User: The target is a DUF1048 domain-containing protein from Weissella, possibly just one domain of it: MNLMNTFTKQLNEKKEYRAMVKRAEKLPADYFHAFKAIQSYAFTMGTIDWHLFDDVIDLLELGAAEQKPVKMIVGDDVAAFVDELIGEDRYDWQAKYRQRLNDYFKNR

The starting design is a 78-residue minibinder: SKKELREAVEELAEEIDELTEEDYDRIMAVNDEAADVSFEVADDDDYDDESDDMMFDLWLIFRDAGRLFRAAERRRRQ

Predicted complex (target, then binder):
């Protein structure tokens, strides 16, 4: 693989990322803030599969259209909700990230 | 400030590039600091396109850290 192919691949990934985030930015503010918190958590876990974020946006869009509060969409244990979407094993050192995500939603 | 957050992201990217799967504790430390930075970027009241760019760059750092963690796990199983 040469440097041009690597550079082109990273540009394409960034374009796909931007499209996904621009979709999320159209959510009502509370739902977009929830998406950002979930995104930050999922990145911390090293997720590779971007389908996770499309699924989260789908759920938030549906809930917003039904005027369902964010807490009813993601549940009481938001980290567990996201972990099920990620589907990967976790390590003990990651426990603090789970608590930070759940604390974010307790104050919302 | 966004400038301080951008500088932190760039420093983390340089640091993770220097590490191998043998540097487990240092990889974890980079991941921890990147996690703090990403949460601050995500929670910023003035979130904009620069914030999106920083989140993408942080994603690359987390992807590299994850790759190194998995490589370290493979070596331990051998």
């Amino acid at each position: 693989m040469n440097l041009m192919n690597t550079f082109t691949k990273q540009l394409n990934e960034k374009k796909e990322y931007r499209a996904m985030v621009k979709r999320a930015e159209k959510l009502p503010a509370d739902y977009f803030h929830a998406f950002k918190a979930i995104q930050s958590y999922a990145f911390t876990m090293g997720t590779i599969d971007w389908h996770l974020f499309d699924d989260v946006i789908d759920l938030l869009e549906l809930g917003a259209a039904e005027q369902k509060p964010v807490k009813m969409i993601v549940g009481d244990d938001v980290a567990a909700f996201v972990d099920e979407l990620i589907g990967e094993d976790r390590y003990d050192w990651q426990a603090k990230y789970r608590q930070r995500l759940n604390d974010y939603f307790k104050n919302r | 400030s966004k400038k301080e957050l951008r500088e932190a992201v760039e420093e983390l990217a340089e640091e993770i590039d220097e590490l191998t799967e043998e540097d487990y504790d240092r990889i974890m430390a980079v991941n921890d600091e990147a996690a703090d930075v990403s949460f601050e970027v995500a929670d910023d009241d003035d979130y904009d396109d620069e914030s999106d760019d920083m989140m993408f760059d942080l994603w690359l750092i987390f992807r590299d850290a994850g790759r190194l963690f998995r490589a370290a796990e493979r070596r331990r199983r051998q």

Where do they meet?

Advisor: The binder's second helix lies against the target's Ser40, Thr44, Trp93, Tyr97, Arg100 and Tyr104. Its third helix runs from the target's Lys14, Arg18 and Lys22 across Phe43 and Trp50. All structures and outcomes here are computed predictions rather than measurements. Changes are always to the binder and are judged against the template, the best design so far.

User: Up, down or flat: predicted binding after Phe39 to Val and Phe69 to Gly?

Advisor: Down. In the second helix, Phe39 packs against the target's Arg100 and Tyr104, while the shorter Val only grazes Arg100 and Ser40. In the third, Gly69 has no side chain to replace the ring resting on the target's Trp93. Either loss could matter.

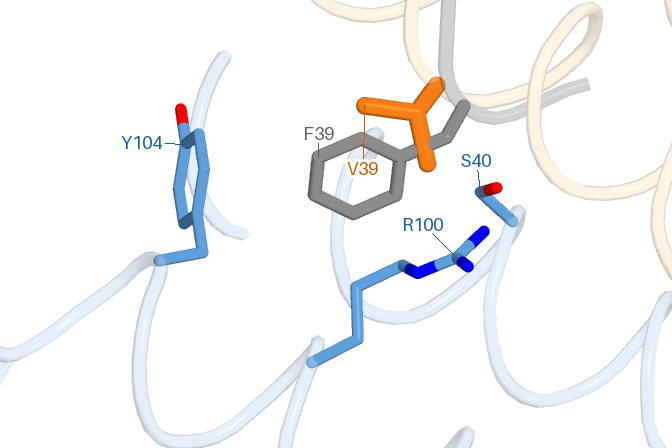
Phe39 to Val near Ser40, Arg100 and Tyr104, with the old side chain gray, the new one orange and target residues blue. These views use one predicted model apiece and draw its polar contacts as dashes; some don't hold up in repeat predictions, and the text doesn't count them.

User: What happens if we go with Asn31 to Asp and Arg63 to Pro?

Advisor: Predicted binding gets much weaker. Asn31 ordinarily touches the target's Trp93 and hydrogen-bonds to Tyr97, and Arg63 forms a salt bridge with its Glu13. The variant has no reliable placement, so its contacts are unknown. Proline may disrupt the third helix, and Asp may put charge in an unsuitable spot.

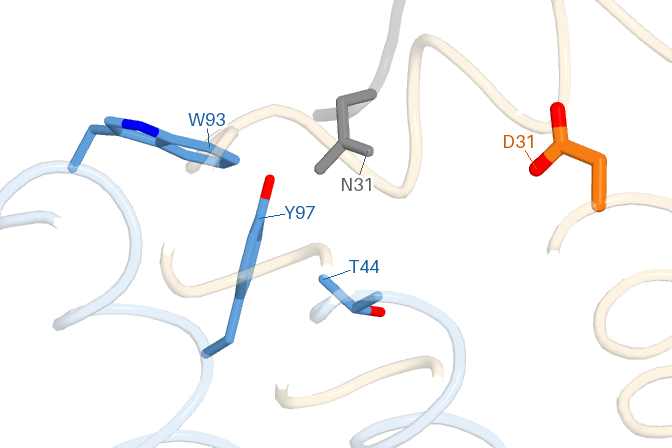
Asn31 to Asp, laid onto the template's pose, near Thr44, Trp93 and Tyr97.

User: Characterise the outcome of Phe39 to Leu and Phe62 to Leu.

Advisor: Impaired binding is predicted. Leu39 still meets the target's Arg100 but misses Tyr104. Leu62 keeps the third helix's contacts with the target's Phe43 and Thr44, so the clearer loss is at 39, though both positions give up a flat ring.

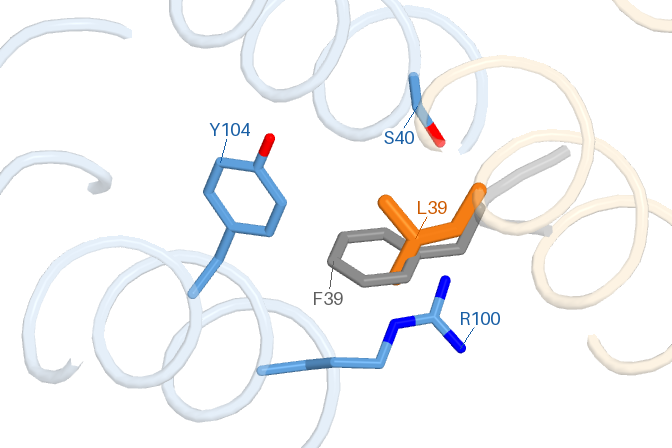
Phe39 to Leu near Ser40, Arg100 and Tyr104.

User: Do Asp32 to Glu, Ala35 to Val and Phe39 to Trp make this binder stickier?

Advisor: No, it is predicted to be far less sticky. Trp39 touches more of the target, adding Ala37 and Leu101, but all three positions lose hydrogen bonds: 32 to the target's Tyr97, 35 to Arg100 and 39 to Ser40. The last two use the binder's backbone, so added bulk may keep the second helix from sitting close.

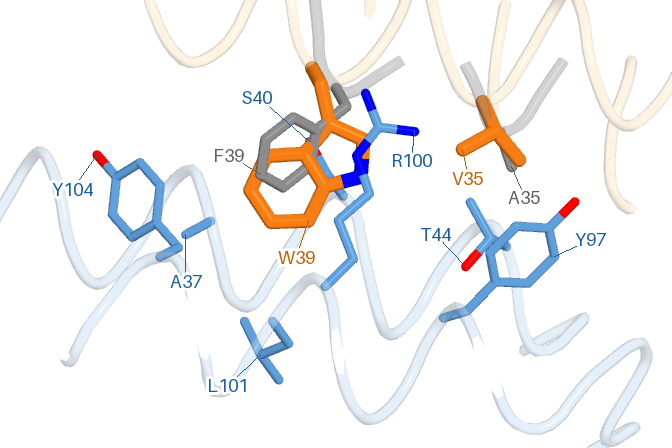
Phe39 to Trp and Ala35 to Val near Ser40, Thr44, Tyr97, Arg100 and Tyr104.

User: Do Phe39 to Ser, Asp49 to Ser and Trp59 to His improve binding, or are they a liability?

Advisor: They are a predicted liability. Ser39 hardly reaches the target, and Ser49 gives up a salt bridge with its Lys22. Trp59, in the third helix, covers the target's Phe43, Thr47, Ile48 and Trp50, while the smaller His keeps only the two aromatics.

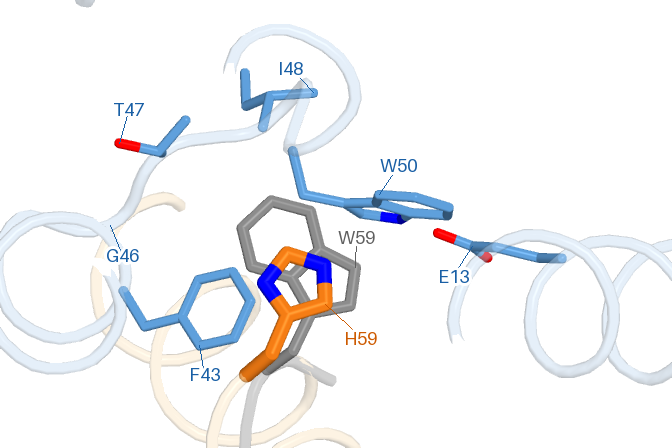
Trp59 to His near Phe43, Thr47, Ile48 and Trp50.

User: Would Asn31 to Val, Ala35 to Trp and Asp53 to Tyr help or hurt?

Advisor: They hurt badly in the prediction. Val31 cannot hydrogen-bond to the target's Tyr97, and Tyr53 trades salt bridges with Lys14 and Arg18 for packing on Arg18. Trp35 loses alanine's contacts with the target's Thr44 and Arg100, and the binder shifts, perhaps because the large ring does not fit.

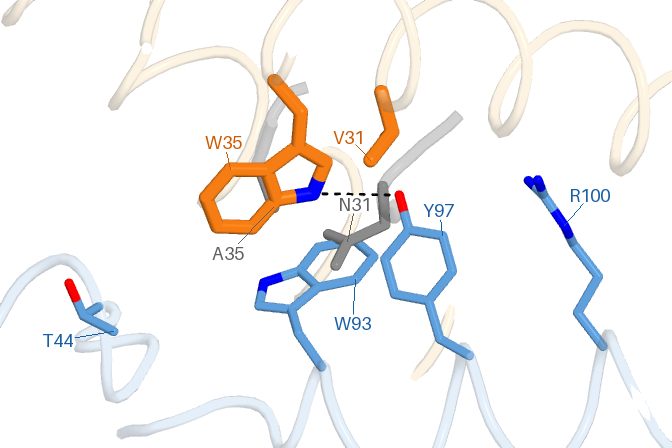
Ala35 to Trp and Asn31 to Val near Thr44, Trp93, Tyr97 and Arg100.

User: Is predicted binding up, down or flat after Asp32 to Glu and Phe39 to Tyr?

Advisor: Down. The longer Glu32 loses aspartate's links to the target's Lys96 and Tyr97. Tyr39 packs on the target's Ser40 instead of Arg100 and Tyr104, so its extra hydroxyl may not suit the place phenylalanine occupies.

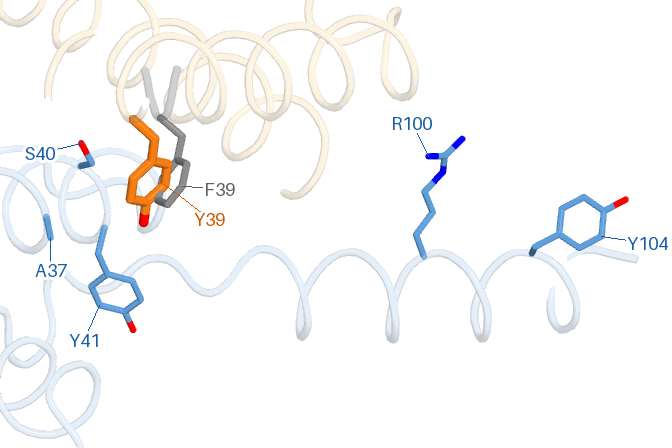
Phe39 to Tyr near Ser40, Arg100 and Tyr104.

User: What happens with Asp43 to Glu, Asp44 to Asn and Asp53 to Glu?

Advisor: Binding is predicted to weaken. Glu43 gains packing on the target's Tyr104, Asn44 in the loop drops a faint touch on Lys36, and Glu53 keeps both salt bridges. The binder's Ala35 loses its hydrogen bond to the target's Arg100, but these small differences offer no clear explanation.

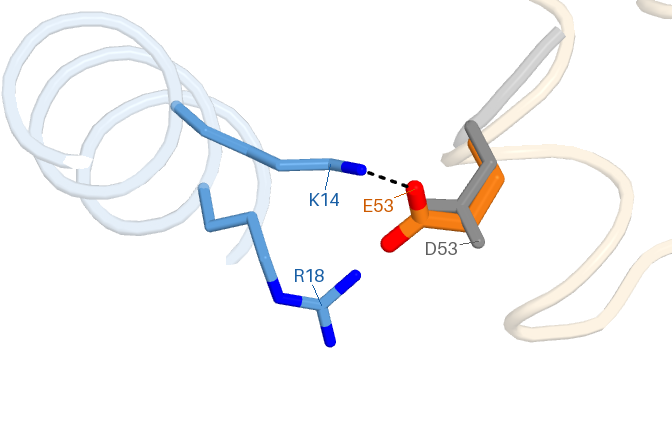
Asp53 to Glu near Lys14 and Arg18.

User: How would you characterise Tyr24 to Arg, Asp36 to Glu and Phe69 to Met?

Advisor: The prediction is impaired binding. Arg24 loses tyrosine's slight touch on the target's Trp93, while Met69 still packs there and Glu36 still pairs with Arg100. With so much preserved, the contacts leave the cause unclear.

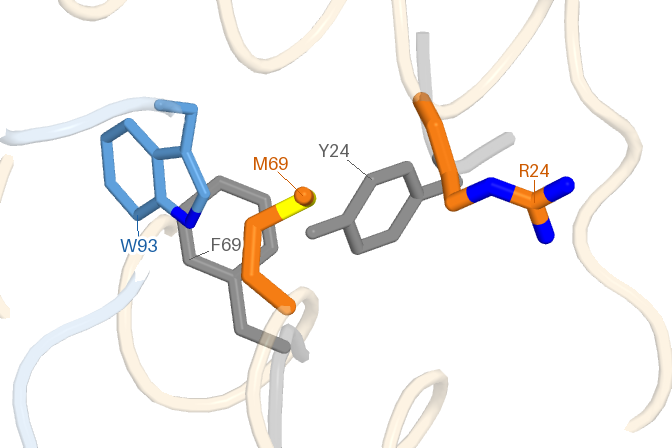
Phe69 to Met and Tyr24 to Arg near Trp93.

User: Is the binder stickier with Asp36 to Gln and Asp49 to Tyr?

Advisor: No, less sticky, as modelled. Each change removes an acid and its salt bridge, with the target's Arg100 and Lys22 respectively. Tyr49 packs on and hydrogen-bonds to the target's Arg18, which apparently does not compensate. The starting design remains the template.

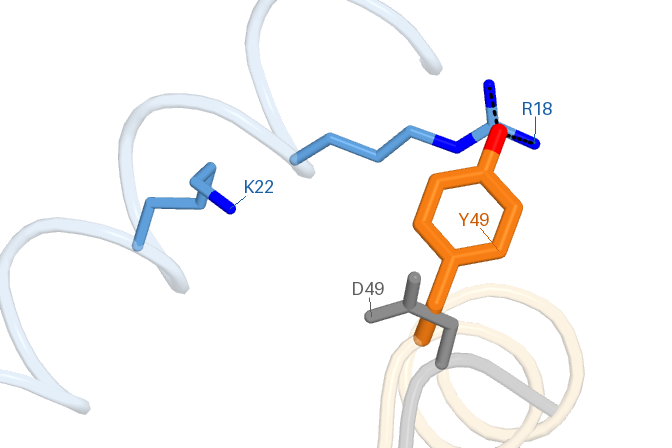
Asp49 to Tyr near Arg18 and Lys22.

User: Are Asn31 to His and Trp59 to Tyr an improvement or a liability?

Advisor: They improve predicted binding, and both enter the template. His31 stays on the target's Trp93, packs on Tyr97 instead of hydrogen-bonding to it, and bonds to the backbone of Thr44. Tyr59 retains tryptophan's packing on the target's Phe43, Ile48 and Trp50 and adds hydrogen bonds to Glu13 and the Ile48 backbone. The binder's Arg70 also engages the target's Tyr91. Both new rings combine packing with polar bonding, which may suit these partly polar surfaces, but their contributions cannot be separated.

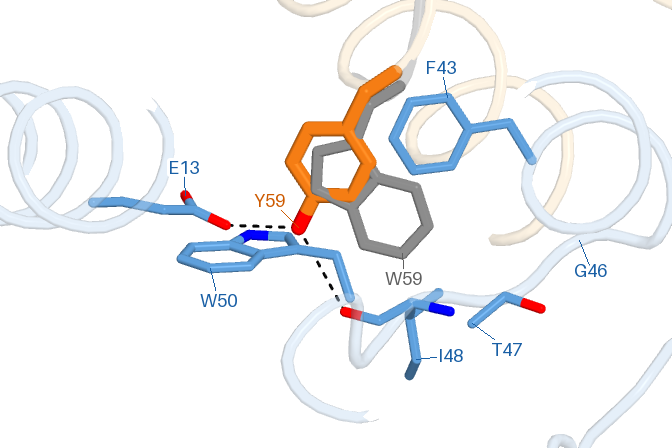
Trp59 to Tyr near Glu13, Phe43, Ile48 and Trp50.

User: Would Phe39 to Tyr, Tyr47 to Asp and Asp53 to Glu help the interaction or hurt it?

Advisor: They are predicted to hurt it greatly. Tyr39 again lacks phenylalanine's packing on the target's Arg100 and Tyr104. In the loop, Asp47 keeps tyrosine's contact with the target's Phe32 but loses Lys36, despite the opposite charges. Glu53 still pairs with Arg18, so lost ring packing is the likelier cause.

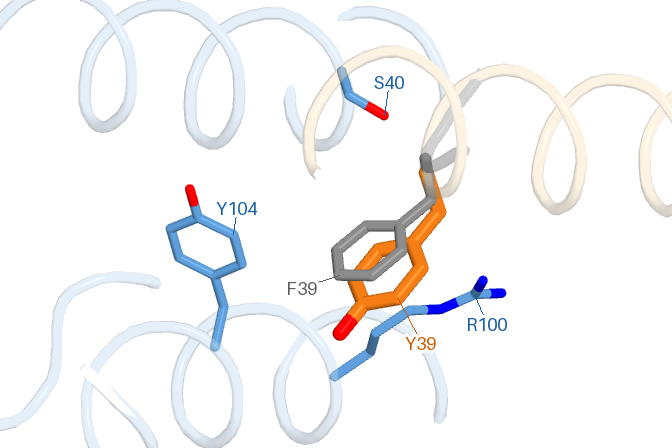
Phe39 to Tyr near Ser40, Arg100 and Tyr104.

User: Up, down or flat after Ala42 to Gly, Asp52 to Val and Arg70 to Ser?

Advisor: Predicted binding is about flat, so the template stays. Val52 removes an acid near the target's Glu25 and packs on Tyr17 as well as Val21. However, Gly42 loses packing on the target's Lys36, Ser70 nearly lets go of Tyr91, and the binder's hydrogen bonds to Ser40 disappear. Gains and losses may cancel.

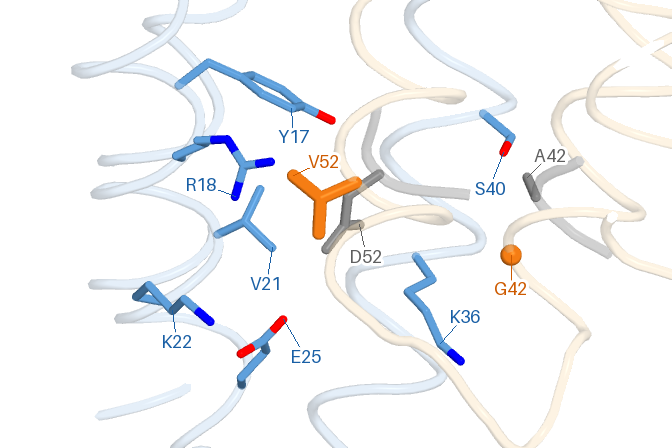
Asp52 to Val and Ala42 to Gly near Tyr17, Val21, Glu25 and Lys36.

User: What happens if we take Asp43 to Glu, Tyr59 to Trp and Arg63 to Lys?

Advisor: Modelled binding gets weaker. In this template Asp43 pairs with the target's Arg108 and Arg63 with Glu13, and neither replacement keeps its salt bridge. Trp59 bonds to the target's Thr47 backbone but loses tyrosine's bonds to Glu13 and Ile48. That leaves Glu13 without either polar partner, which may contribute.

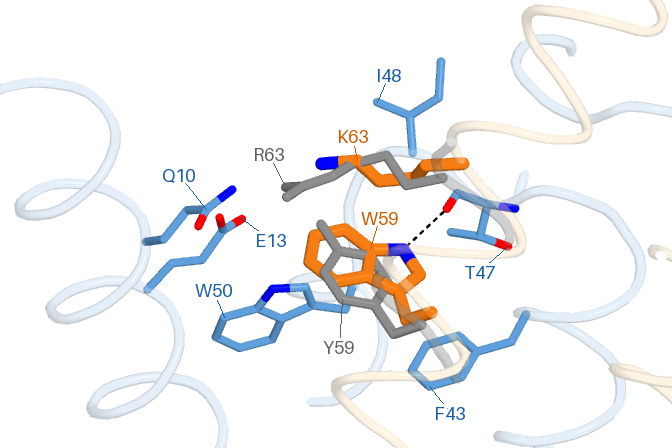
Tyr59 to Trp and Arg63 to Lys near Glu13, Thr47, Ile48 and Trp50.

User: Characterise the outcome of Asp52 to Ile, Met55 to Ser and Arg63 to Lys.

Advisor: Improved binding is predicted, and all three join the template. Ile52 replaces the acid near the target's Glu25 and packs across Tyr17, Arg18, Val21 and Lys22, whose ring and carbon chains suit a nonpolar partner. Ser55 exchanges methionine's packing on the target's Gln39, Ser40 and Phe43 for a hydrogen bond to Tyr17. Lys63 again gives up the Glu13 salt bridge, so the gain plausibly comes from 52, 55 or both.

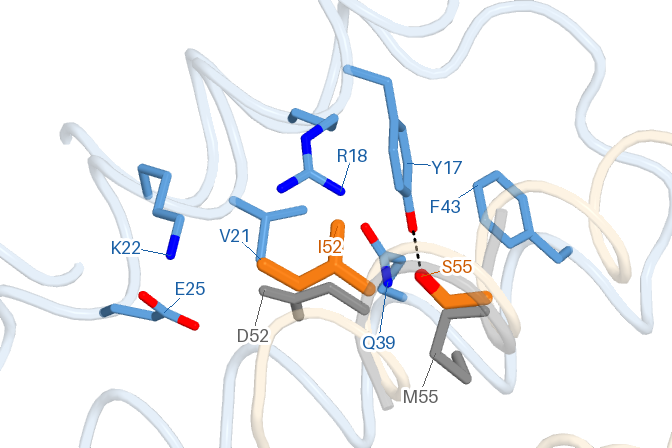
Asp52 to Ile and Met55 to Ser near Tyr17, Arg18, Val21, Lys22 and Glu25.

User: Do Ile52 to Met and Arg70 to Ser make it stickier?

Advisor: No, the prediction is less sticky. Met52 keeps isoleucine's other partners but misses the target's Tyr17, and the binder's Ser55 loses its hydrogen bond there. Ser70 still touches the target's Tyr91, though the neighbouring Phe69 no longer does. A branched side chain may fit 52 better, but either change could be responsible.

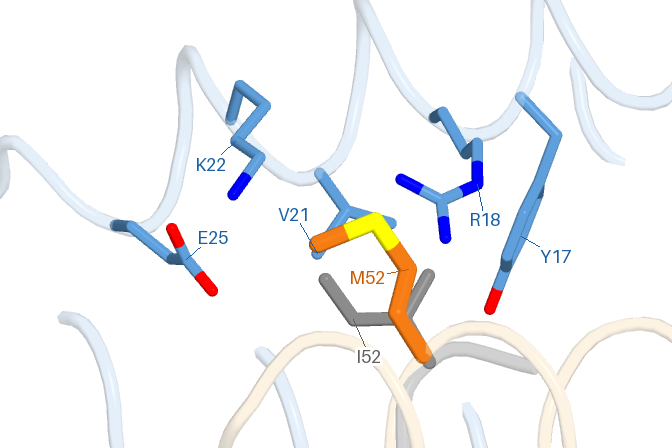
Ile52 to Met near Tyr17, Arg18, Val21 and Lys22.

User: Do His31 to Val and Phe62 to Val improve things, or are they a liability?

Advisor: They are a large predicted liability. Val31 loses both the hydrogen bond to the target's Thr44 backbone and the packing on Trp93. Val62 still meets the target's Phe43 and Thr44, with a smaller side chain. The binder's Ala35 also comes off Thr44, suggesting a looser fit there.

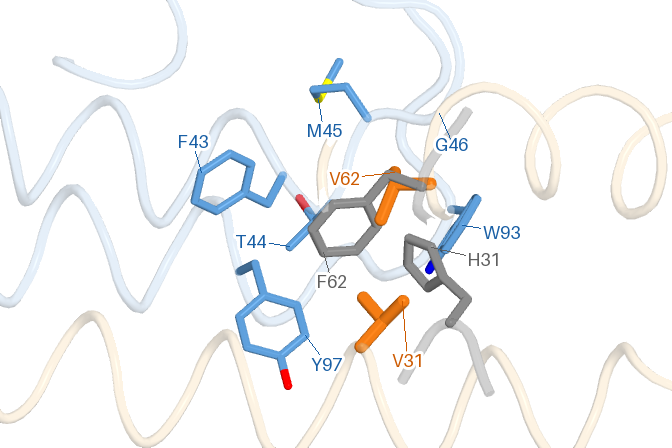
Phe62 to Val and His31 to Val near Phe43, Thr44 and Trp93.

User: Would Asp32 to His, Phe39 to Tyr and Leu60 to Thr help or hurt?

Advisor: They hurt predicted binding considerably. His32 loses aspartate's hydrogen bond to the target's Tyr97, and Tyr39 again leaves Arg100 and Tyr104 for Ser40. Thr60 drops only a faint contact with the target's Gln10, so the second-helix changes are the stronger suspects.

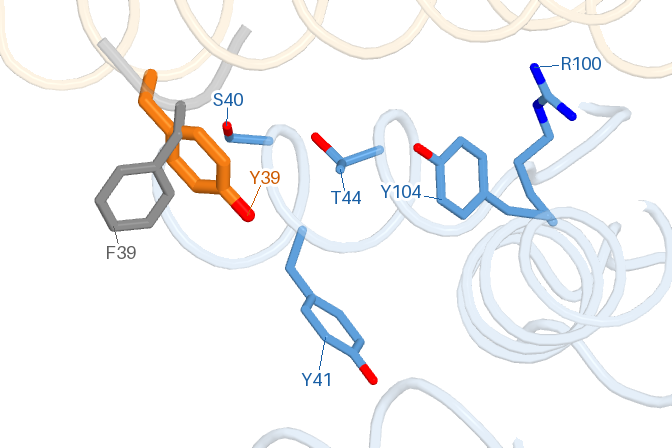
Phe39 to Tyr near Ser40, Arg100 and Tyr104.

User: Which design is best overall?

Advisor: The template carrying Asn31 to His, Asp52 to Ile, Met55 to Ser, Trp59 to Tyr and Arg63 to Lys. It has a confidently modelled interface and is predicted to bind far better than the start.

Its sequence is: SKKELREAVEELAEEIDELTEEDYDRIMAVHDEAADVSFEVADDDDYDDESIDMSFDLYLIFKDAGRLFRAAERRRRQ

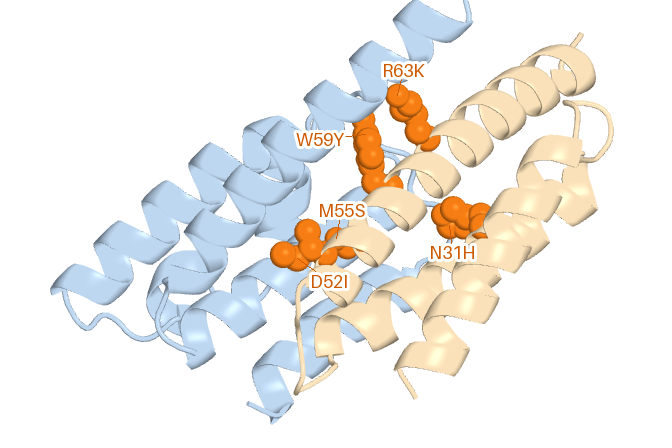
The whole final complex, with the target pale blue, the binder pale orange and side chains that differ from the start as orange spheres.

User: What does this target want from a binder?

Advisor: Every design combines changes, so preferences at single positions are inferences. On the binder's second helix, the predictions favor His31 against the target's Thr44 and Trp93, a small Ala35, and Phe39 against Arg100 and Tyr104. They also favor aspartates at 32, 36 and 43, facing the target's Tyr97, Arg100 and Arg108, and the loop's Tyr47 on Phe32 and Lys36.

On the third helix, they favor acids at 49 and 53 for the target's Lys14, Arg18 and Lys22, with a branched nonpolar residue at 52 and Ser55 beside Tyr17. Tyr59 supplies both packing and hydrogen bonds around the target's Glu13 and Ile48. Phenylalanines at 62 and 69 cover the target's Phe43 and Trp93, while Phe56, never varied, lies on Glu13, Lys14 and Tyr17.

The predictions argue against replacing Phe39, even with another aromatic, and against bulk at 35, valine at 31, proline within the third helix and removing the acids that pair with the target's basic residues.